The target was the tRNA 5-methylaminomethyl-2-thiouridine synthase TusB from Pseudohongiella nitratireducens.

Target sequence: MTTLHMIASSAHSRDGMADCLALLSPGDGVVLMEEGVLALSRPGLEILQLLAEKLGTSDALYYMQDDLLARGLSAPPDWQGIDMNRLVELHCQHDKSLTWY

Starting antibody Fv, numbered sequentially along each chain: VH: DVQLQESGPSLVKPSQTLSLTCSVTGDSISRRIWSWIRKFPGNRLEYMGYVVDDRLPKYNPSLKSRISITRDTSKNQYYLDLNSVTTEDTATYYCANFYLDYWGQGTLVTVSA VL: DIVLTQSPATLSVTPGNSVSLSCRASQSIDDVLHWYQQKSHESPRLLIKFADELESGIPSRFSGSGSGTDFTLSINSVETEDFGMYFCQQADESPYTFGGGTKLEIK

Folding the sequences together gives this model.
Amino acid sequence: MTTLHMIASSAHSRDGMADCLALLSPGDGVVLMEEGVLALSRPGLEILQLLAEKLGTSDALYYMQDDLLARGLSAPPDWQGIDMNRLVELHCQHDKSLTWY
Amino acid sequence: DVQLQESGPSLVKPSQTLSLTCSVTGDSISRRIWSWIRKFPGNRLEYMGYVVDDRLPKYNPSLKSRISITRDTSKNQYYLDLNSVTTEDTATYYCANFYLDYWGQGTLVTVSA
Amino acid sequence: DIVLTQSPATLSVTPGNSVSLSCRASQSIDDVLHWYQQKSHESPRLLIKFADELESGIPSRFSGSGSGTDFTLSINSVETEDFGMYFCQQADESPYTFGGGTKLEIK
């Protein structure tokens, strides 16, 4: 069973990210959206590196491109920018989804 | 709400292993990342390390050869083992989550002959 | 390791007055600095995360500022329950480290 984790946190986005990391399993995906993209303003944060380490890859780390651009941020090269169409595909490719606020 | 409580010996002899238990209530330990912190006499705090899951502990390099952090999800507990202790390991030991917004009450461990 | 230097070591204040506590990092840590309060016989309590983000449930008289190497915790109109130890902590680079603390005491 695989899960798509959507991190849409407000001012507490890093707390939800740690809870997501605790439940994360290989084969899952992670999507940053809304205020959750603010985590990418600090791309060297250890929690971001731990996501890739626990998944065994960075290929399943995503961010909503419009949310990042609206906040004037740049993404590190190992995170993948996606639009709504790609998000729908990812949702269909996983058995369930969880949203972290 | 999540609550944490440390338990273990209050006195340990030099060269022995200090072993502490953190019992967690109010949530499953599999849902969070758990850490150990200690406070030395004189108010110096040290972040000892944390465990993401059984295969992913991370330790302060100053303790790496002596420290082990493990967990037992069936008991909802996680553990600290600190090998080869000296009197300099005398401290109050705290369990906490990764971002340190939930803390146990702390347990004083004295290392003395 | 990143060294955090807190000053002053002790700060005496009359309730109702305002204070500022300093934390200086030995290298830039961007804004990845957190502030904790520890009262006698209690566990530490998170006050401010990421230099200036007030933790839920913390009174608005607490505020934080700074980035890079210089950080400040401010307390407007100190109350009697505010006396105790204050620690800064960096989480930018492992191993995470704490400052030596500032004791806030009644004048």

All structures and effects on binding described here came from computation, not from experiment.

The first mutant combined VH R31N, R32D and K58L, and its predicted affinity fell sharply. In the starting design, VH Arg32 formed a salt bridge with target Asp19 and VH Lys58 formed one with target Glu53, while VH Arg31 only grazed the surface. The mutant could not be placed reliably on the target. Removing both positive partners and putting an acid near Asp19 was a plausible cause, though the three changes could not be separated.

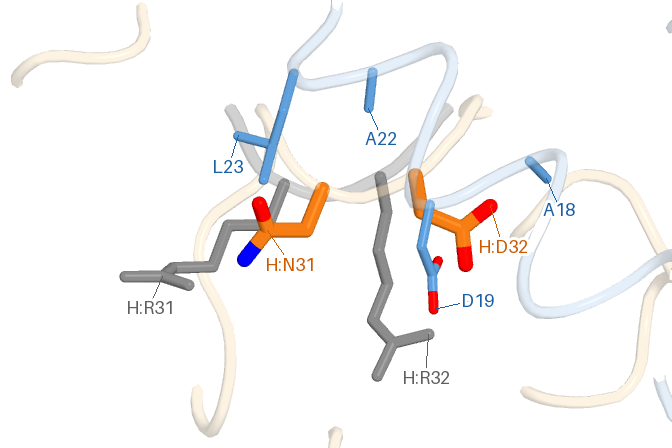
VH R32D and R31N are overlaid on the starting pose near target Asp19, Ala22 and Leu23, with old side chains gray, new ones orange and target residues blue. Dashes in these pictures mark polar contacts in a single prediction; the text follows the consensus of the predictions, so the two can differ.

Pairing VH F98Y with VL D92Y left predicted binding about the same. VH Phe98 had rested against target Ile47, whereas the tyrosine leaned on target Ala18. VL Asp92 had no lasting contact, and its replacement only brushed target Gly44, Leu45 and Glu46. VH Tyr50 also stopped packing against Glu46, so contacts seemed to have been traded more than gained.

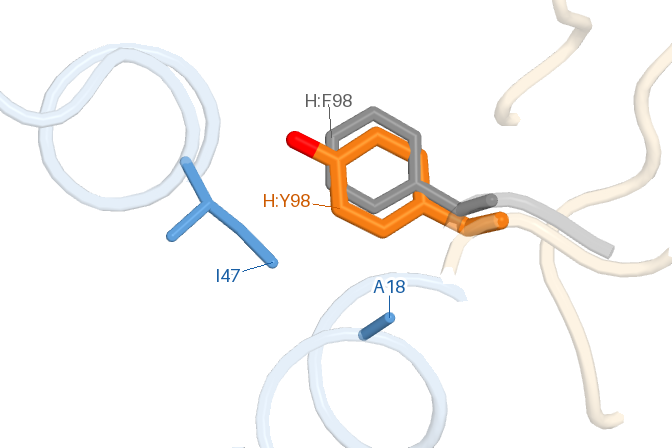
VH F98Y is shown with target Ala18 and Ile47.

VL A91G with D92Y also made no real difference to predicted affinity. VL position 91 skimmed target Leu45 with or without its methyl group. VL Tyr92 settled against target Gly44, but the packing between VH Tyr50 and target Glu46 was again lost. The starting design remained the baseline.

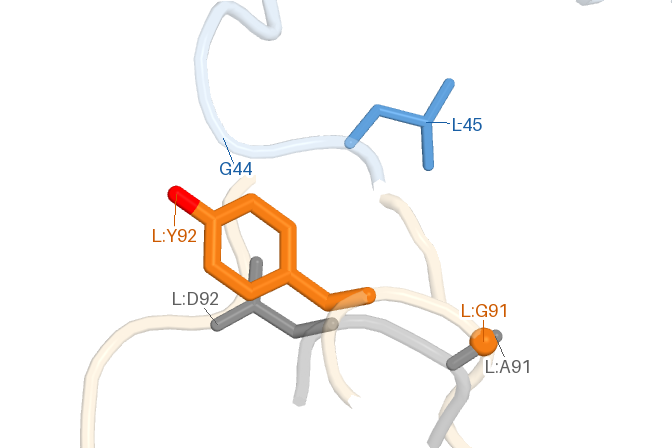
VL D92Y and A91G appear beside target Gly44 and Leu45.

Next came VH F98Y with VL V32D, and predicted affinity held level. VL Val32 had made a hydrophobic contact with target Leu45, while the aspartate formed a salt bridge with target Arg42, and neighboring VL Asp31 gained a hydrogen bond to target His12. Losses may have offset these gains: VH Tyr98 hardly reached target Ile47, VH Tyr99 came off target Asp15, and VL Ser94 lost its hydrogen bond to target Glu46.

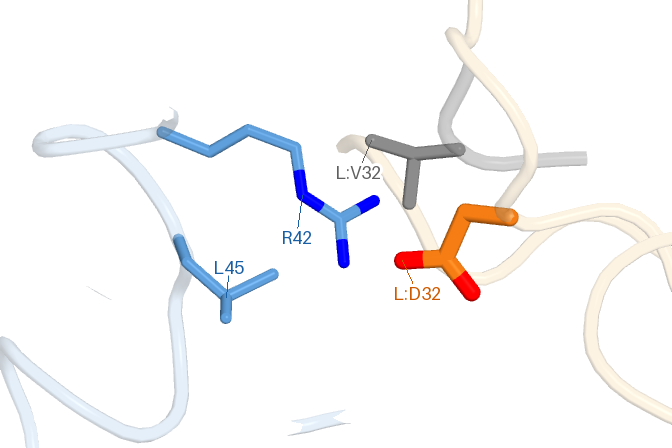
VL V32D is drawn with target Arg42 and Leu45.

VH L56A plus VL A91L was predicted to impair binding severely. VH Leu56 had lain against target Glu53, and VL Ala91 had been just within reach of target Leu45. No dependable model of the complex emerged. The shorter VH side chain may have given up useful packing, or the larger VL one may have crowded the interface.

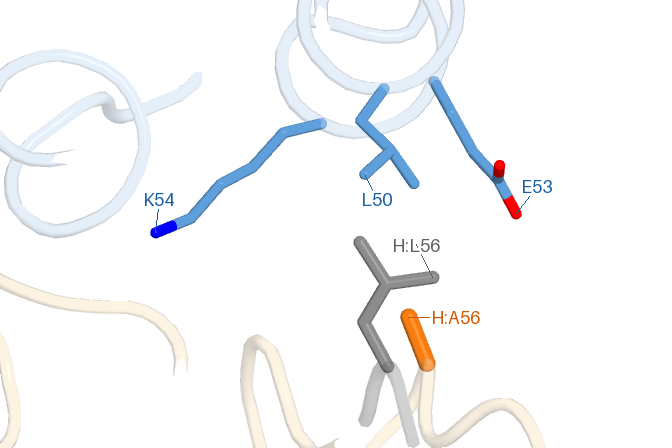
VH L56A is superimposed on the baseline pose near target Leu50, Glu53 and Lys54.

With VH R31W, D53G and K58D, predicted affinity dropped steeply. VH Asp53 and Lys58 had formed complementary salt bridges with adjacent helix residues, target Lys54 and Glu53. The changes erased one charge, reversed the other, and put a bulky ring at the lightly engaged VH position 31. The mutant's pose was uncertain, so broken charge pairing was only a likely explanation.

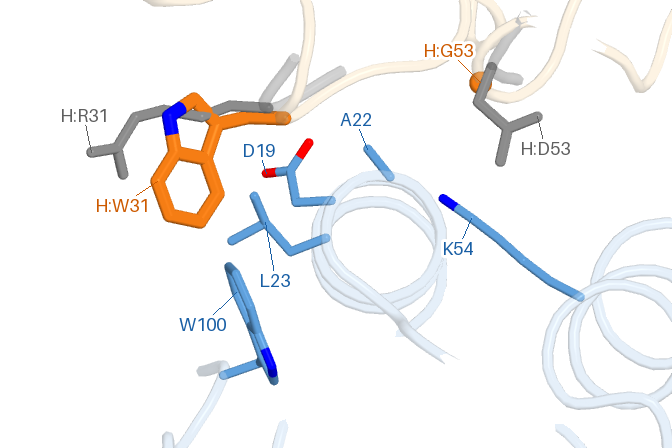
VH R31W and D53G are laid onto the baseline pose with target Asp19, Ala22, Leu23 and Lys54.

A mutant carrying VH Y50Q with VL K49R and E53D was predicted to bind far more weakly, and it gave no trustworthy pose. VH Tyr50 had hydrogen-bonded to target Glu46 and packed against both that residue and target Leu50. Glutamine can form hydrogen bonds but lacks the broad aromatic face. That made it the main suspect, since the two conservative VL changes affected residues with little or no target contact.

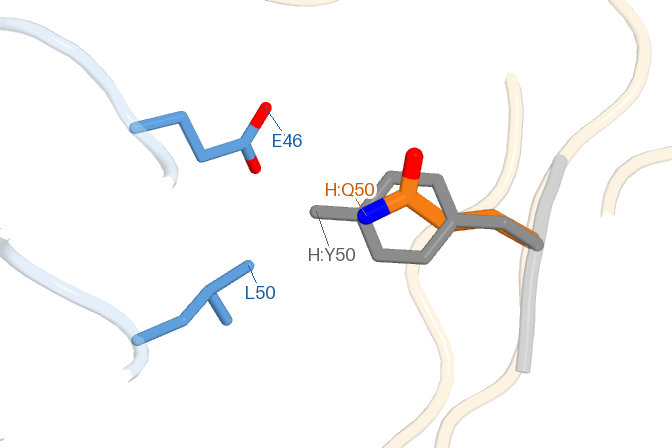
VH Y50Q is placed on the baseline pose beside target Glu46 and Leu50.

Combining VH I33W and VL S56Y caused a large fall in predicted affinity. VH Ile33 had nestled against target Ala18 and Leu21, whereas VL Ser56 had no consistent contact. Tryptophan was perhaps too big for that hydrophobic patch of helix, although there was no reliable structure in which to check for a clash.

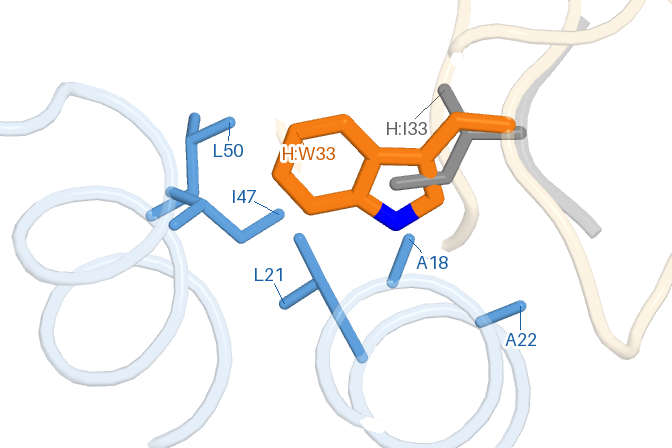
VH I33W is overlaid on the baseline pose among target Ala18, Leu21, Ala22 and Ile47.

VL V32D, F50N and D92Y together were predicted to improve binding, and this mutant became the baseline. VL Asp32 exchanged valine's contact with target Leu45 for a salt bridge to target Arg42 and packing against target His12. VL Asn50 also met His12, where phenylalanine had made no stable contact. VL Tyr92, unlike the old aspartate, lay against Arg42 and hydrogen-bonded to it through its own backbone.

Nearby, VL Asp31 traded its Arg42 salt bridge for a hydrogen bond to His12, and VH Arg31 gained packing with target Leu23. Neither V32D nor D92Y had brought a gain in earlier pairings, so the benefit may have depended on engaging these two target loop residues from several positions at once.

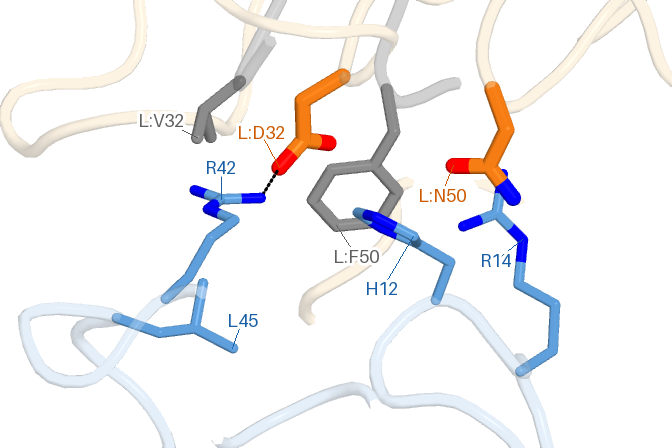
VL V32D and F50N are shown with target His12, Arg14, Arg42 and Leu45.

On that background, VH I33V with VL Y96K had little effect on predicted binding. The smaller valine only grazed target Ala18, Leu21 and Ala22, all of which isoleucine had packed against, and VL Lys96 did not keep tyrosine's hydrogen bond to target Glu46. New hydrogen bonds from VH Tyr99 to the backbone of target Arg14 and from VL Asn50 to target His12 may have compensated. Neither change was kept.

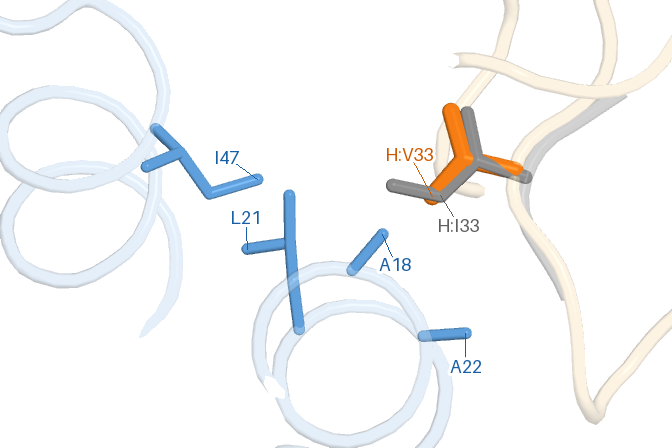
VH I33V appears with target Ala18, Leu21, Ala22 and Ile47.

Predicted affinity was essentially unchanged by VH K58R with the reversion VL N50F, so the baseline stood. Arginine preserved lysine's salt bridge to target Glu53 and its packing against target Leu50. The restored phenylalanine contacted target His12, as asparagine had, and also target Ala11. This suggested that asparagine at VL position 50 was not essential to the earlier gain.

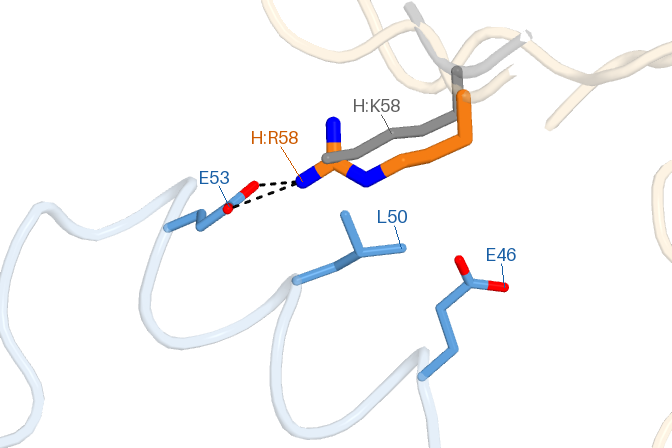
VH K58R is drawn beside target Glu46, Leu50 and Glu53.

VH I29V with VL D31N and H34Q was likewise neutral for predicted binding and was not carried forward. VH position 29 and VL position 34 had no persistent target contact before or after. VL Asn31 lost aspartate's hydrogen bond to target His12, and VL Ser94 lost its bond to target Glu46, so both bonds appeared dispensable here.

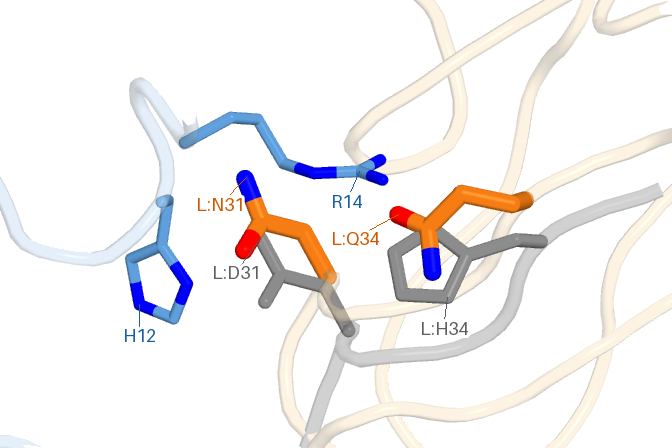
VL D31N and H34Q are shown near target His12 and Arg14.

The combination of VH R55E, VH L56E and VL D30Y was predicted to impair binding. VH Glu55 lost arginine's hydrogen bond to the backbone of target Lys54, and VH Glu56 replaced leucine's packing with a negative charge close to target Glu53. VL Tyr30 gave up a salt bridge with target Arg42 to rest on target Pro43, although VL Asp31 took over that bridge. Repulsion and lost contacts along the helix probably outweighed the new loop contacts.

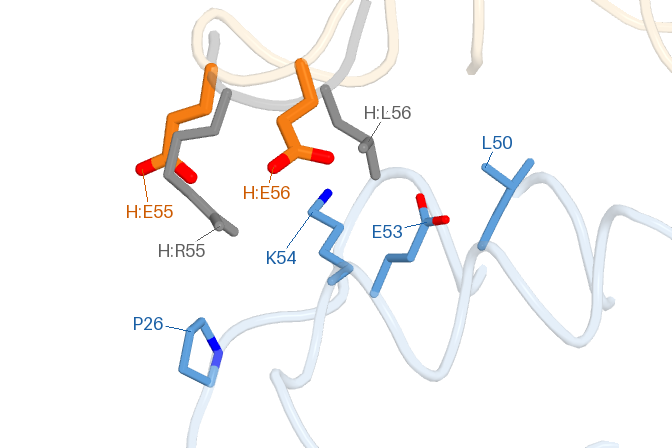
VH L56E and R55E appear with target Leu50, Glu53 and Lys54.

When VH I33V and F98Y were made together, predicted affinity rose, and both entered the baseline. VH Val33 kept only target Ala18 of isoleucine's three packing partners, while VH Tyr98 retained phenylalanine's contact with target Ile47 and added Ala18. VH Tyr99 gained packing with target His12 and a hydrogen bond to the Ala18 backbone. Target Glu46 picked up a contact with VH Lys58 but lost its bond to VL Tyr96. Each change had previously appeared in neutral mutants, so the smaller valine may have helped the tyrosine fit.

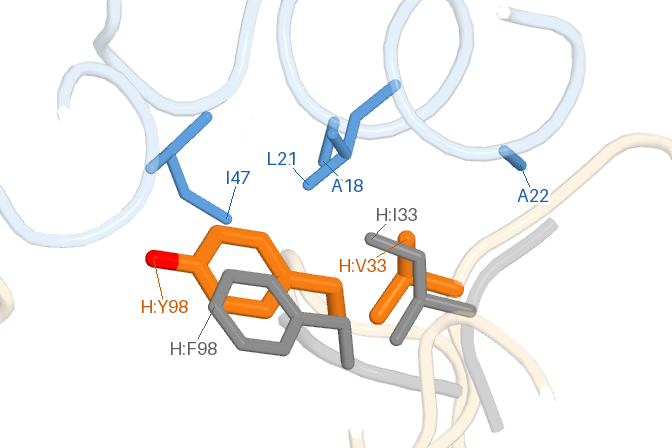
VH I33V and F98Y are drawn among target Ala18, Leu21, Ala22 and Ile47.

VH Y99A with VL A91G was predicted to improve binding, and both changes were kept. VH Tyr99 had touched target His12, Ser13 and Ala18 and hydrogen-bonded to the backbone of target Met17 and Ala18. Alanine instead packed against target Arg14 and bonded to it through its own backbone. VL position 91 held its backbone hydrogen bond to target Arg42, while at His12, VL Asp31 gained packing and VL Asp32 lost a hydrogen bond. Smaller side chains perhaps let the loops seat better, but the contacts alone did not explain the gain.

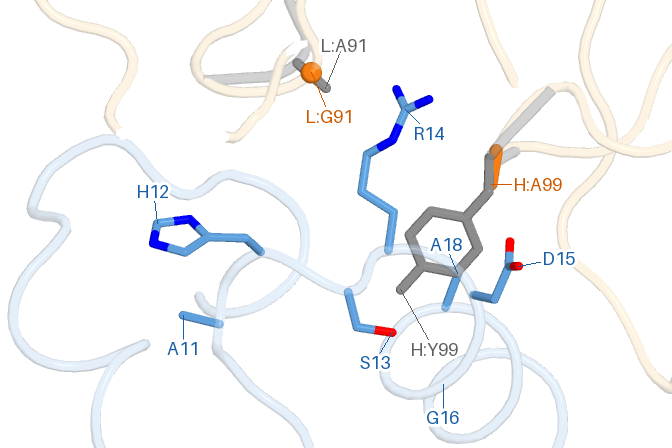
VH Y99A and VL A91G are shown with target His12, Ser13, Arg14 and Ala18.

That mutant was the best overall, with a confidently modelled interface and predicted binding far better than at the start. It carried VH I33V, F98Y and Y99A, plus VL V32D, F50N, A91G and D92Y.

Final sequence: VH: DVQLQESGPSLVKPSQTLSLTCSVTGDSISRRVWSWIRKFPGNRLEYMGYVVDDRLPKYNPSLKSRISITRDTSKNQYYLDLNSVTTEDTATYYCANYALDYWGQGTLVTVSA VL: DIVLTQSPATLSVTPGNSVSLSCRASQSIDDDLHWYQQKSHESPRLLIKNADELESGIPSRFSGSGSGTDFTLSINSVETEDFGMYFCQQGYESPYTFGGGTKLEIK

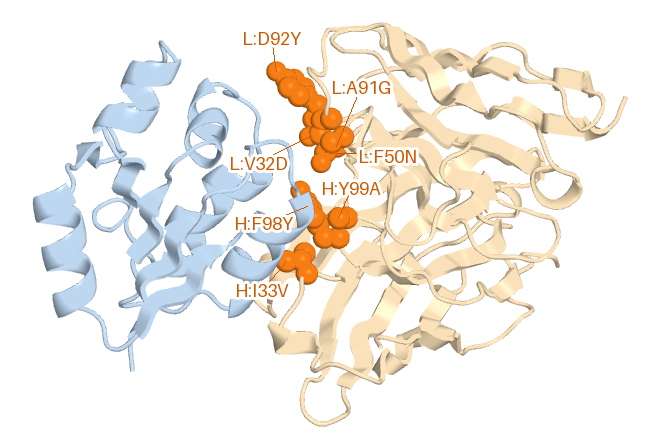
The whole final complex has the target in pale blue and the binder in pale orange, with side chains that differ from the start as orange spheres.

Along the target's helices, the predictions favored hydrophobic packing bordered by matched charges. That meant a modest aliphatic residue at VH 33 against target Ala18, tyrosine at VH 98 spanning target Ala18 and Ile47, and tyrosine at VH 50 meeting target Glu46, Ile47 and Leu50. VH Val52 and Leu56 supplied further packing. Around them, VH Arg32 paired with target Asp19 and VH Asp53 with target Lys54, while either lysine or arginine suited VH 58.

At the target's loops, the favored arrangement gathered an acid at VL 32, a tyrosine at VL 92 and the backbone of a small VL 91 around target Arg42, with more tolerant positions VL 31 and 50 beside target His12. Alanine at VH 99 fitted against target Arg14. The predictions disfavored mutants with acids at VH 32, 56 or 58, extra bulk at VH 33 or VL 91, or loss of VH Tyr50, Asp53 or Leu56. Because every mutant carried several changes, these preferences were best supported as combinations.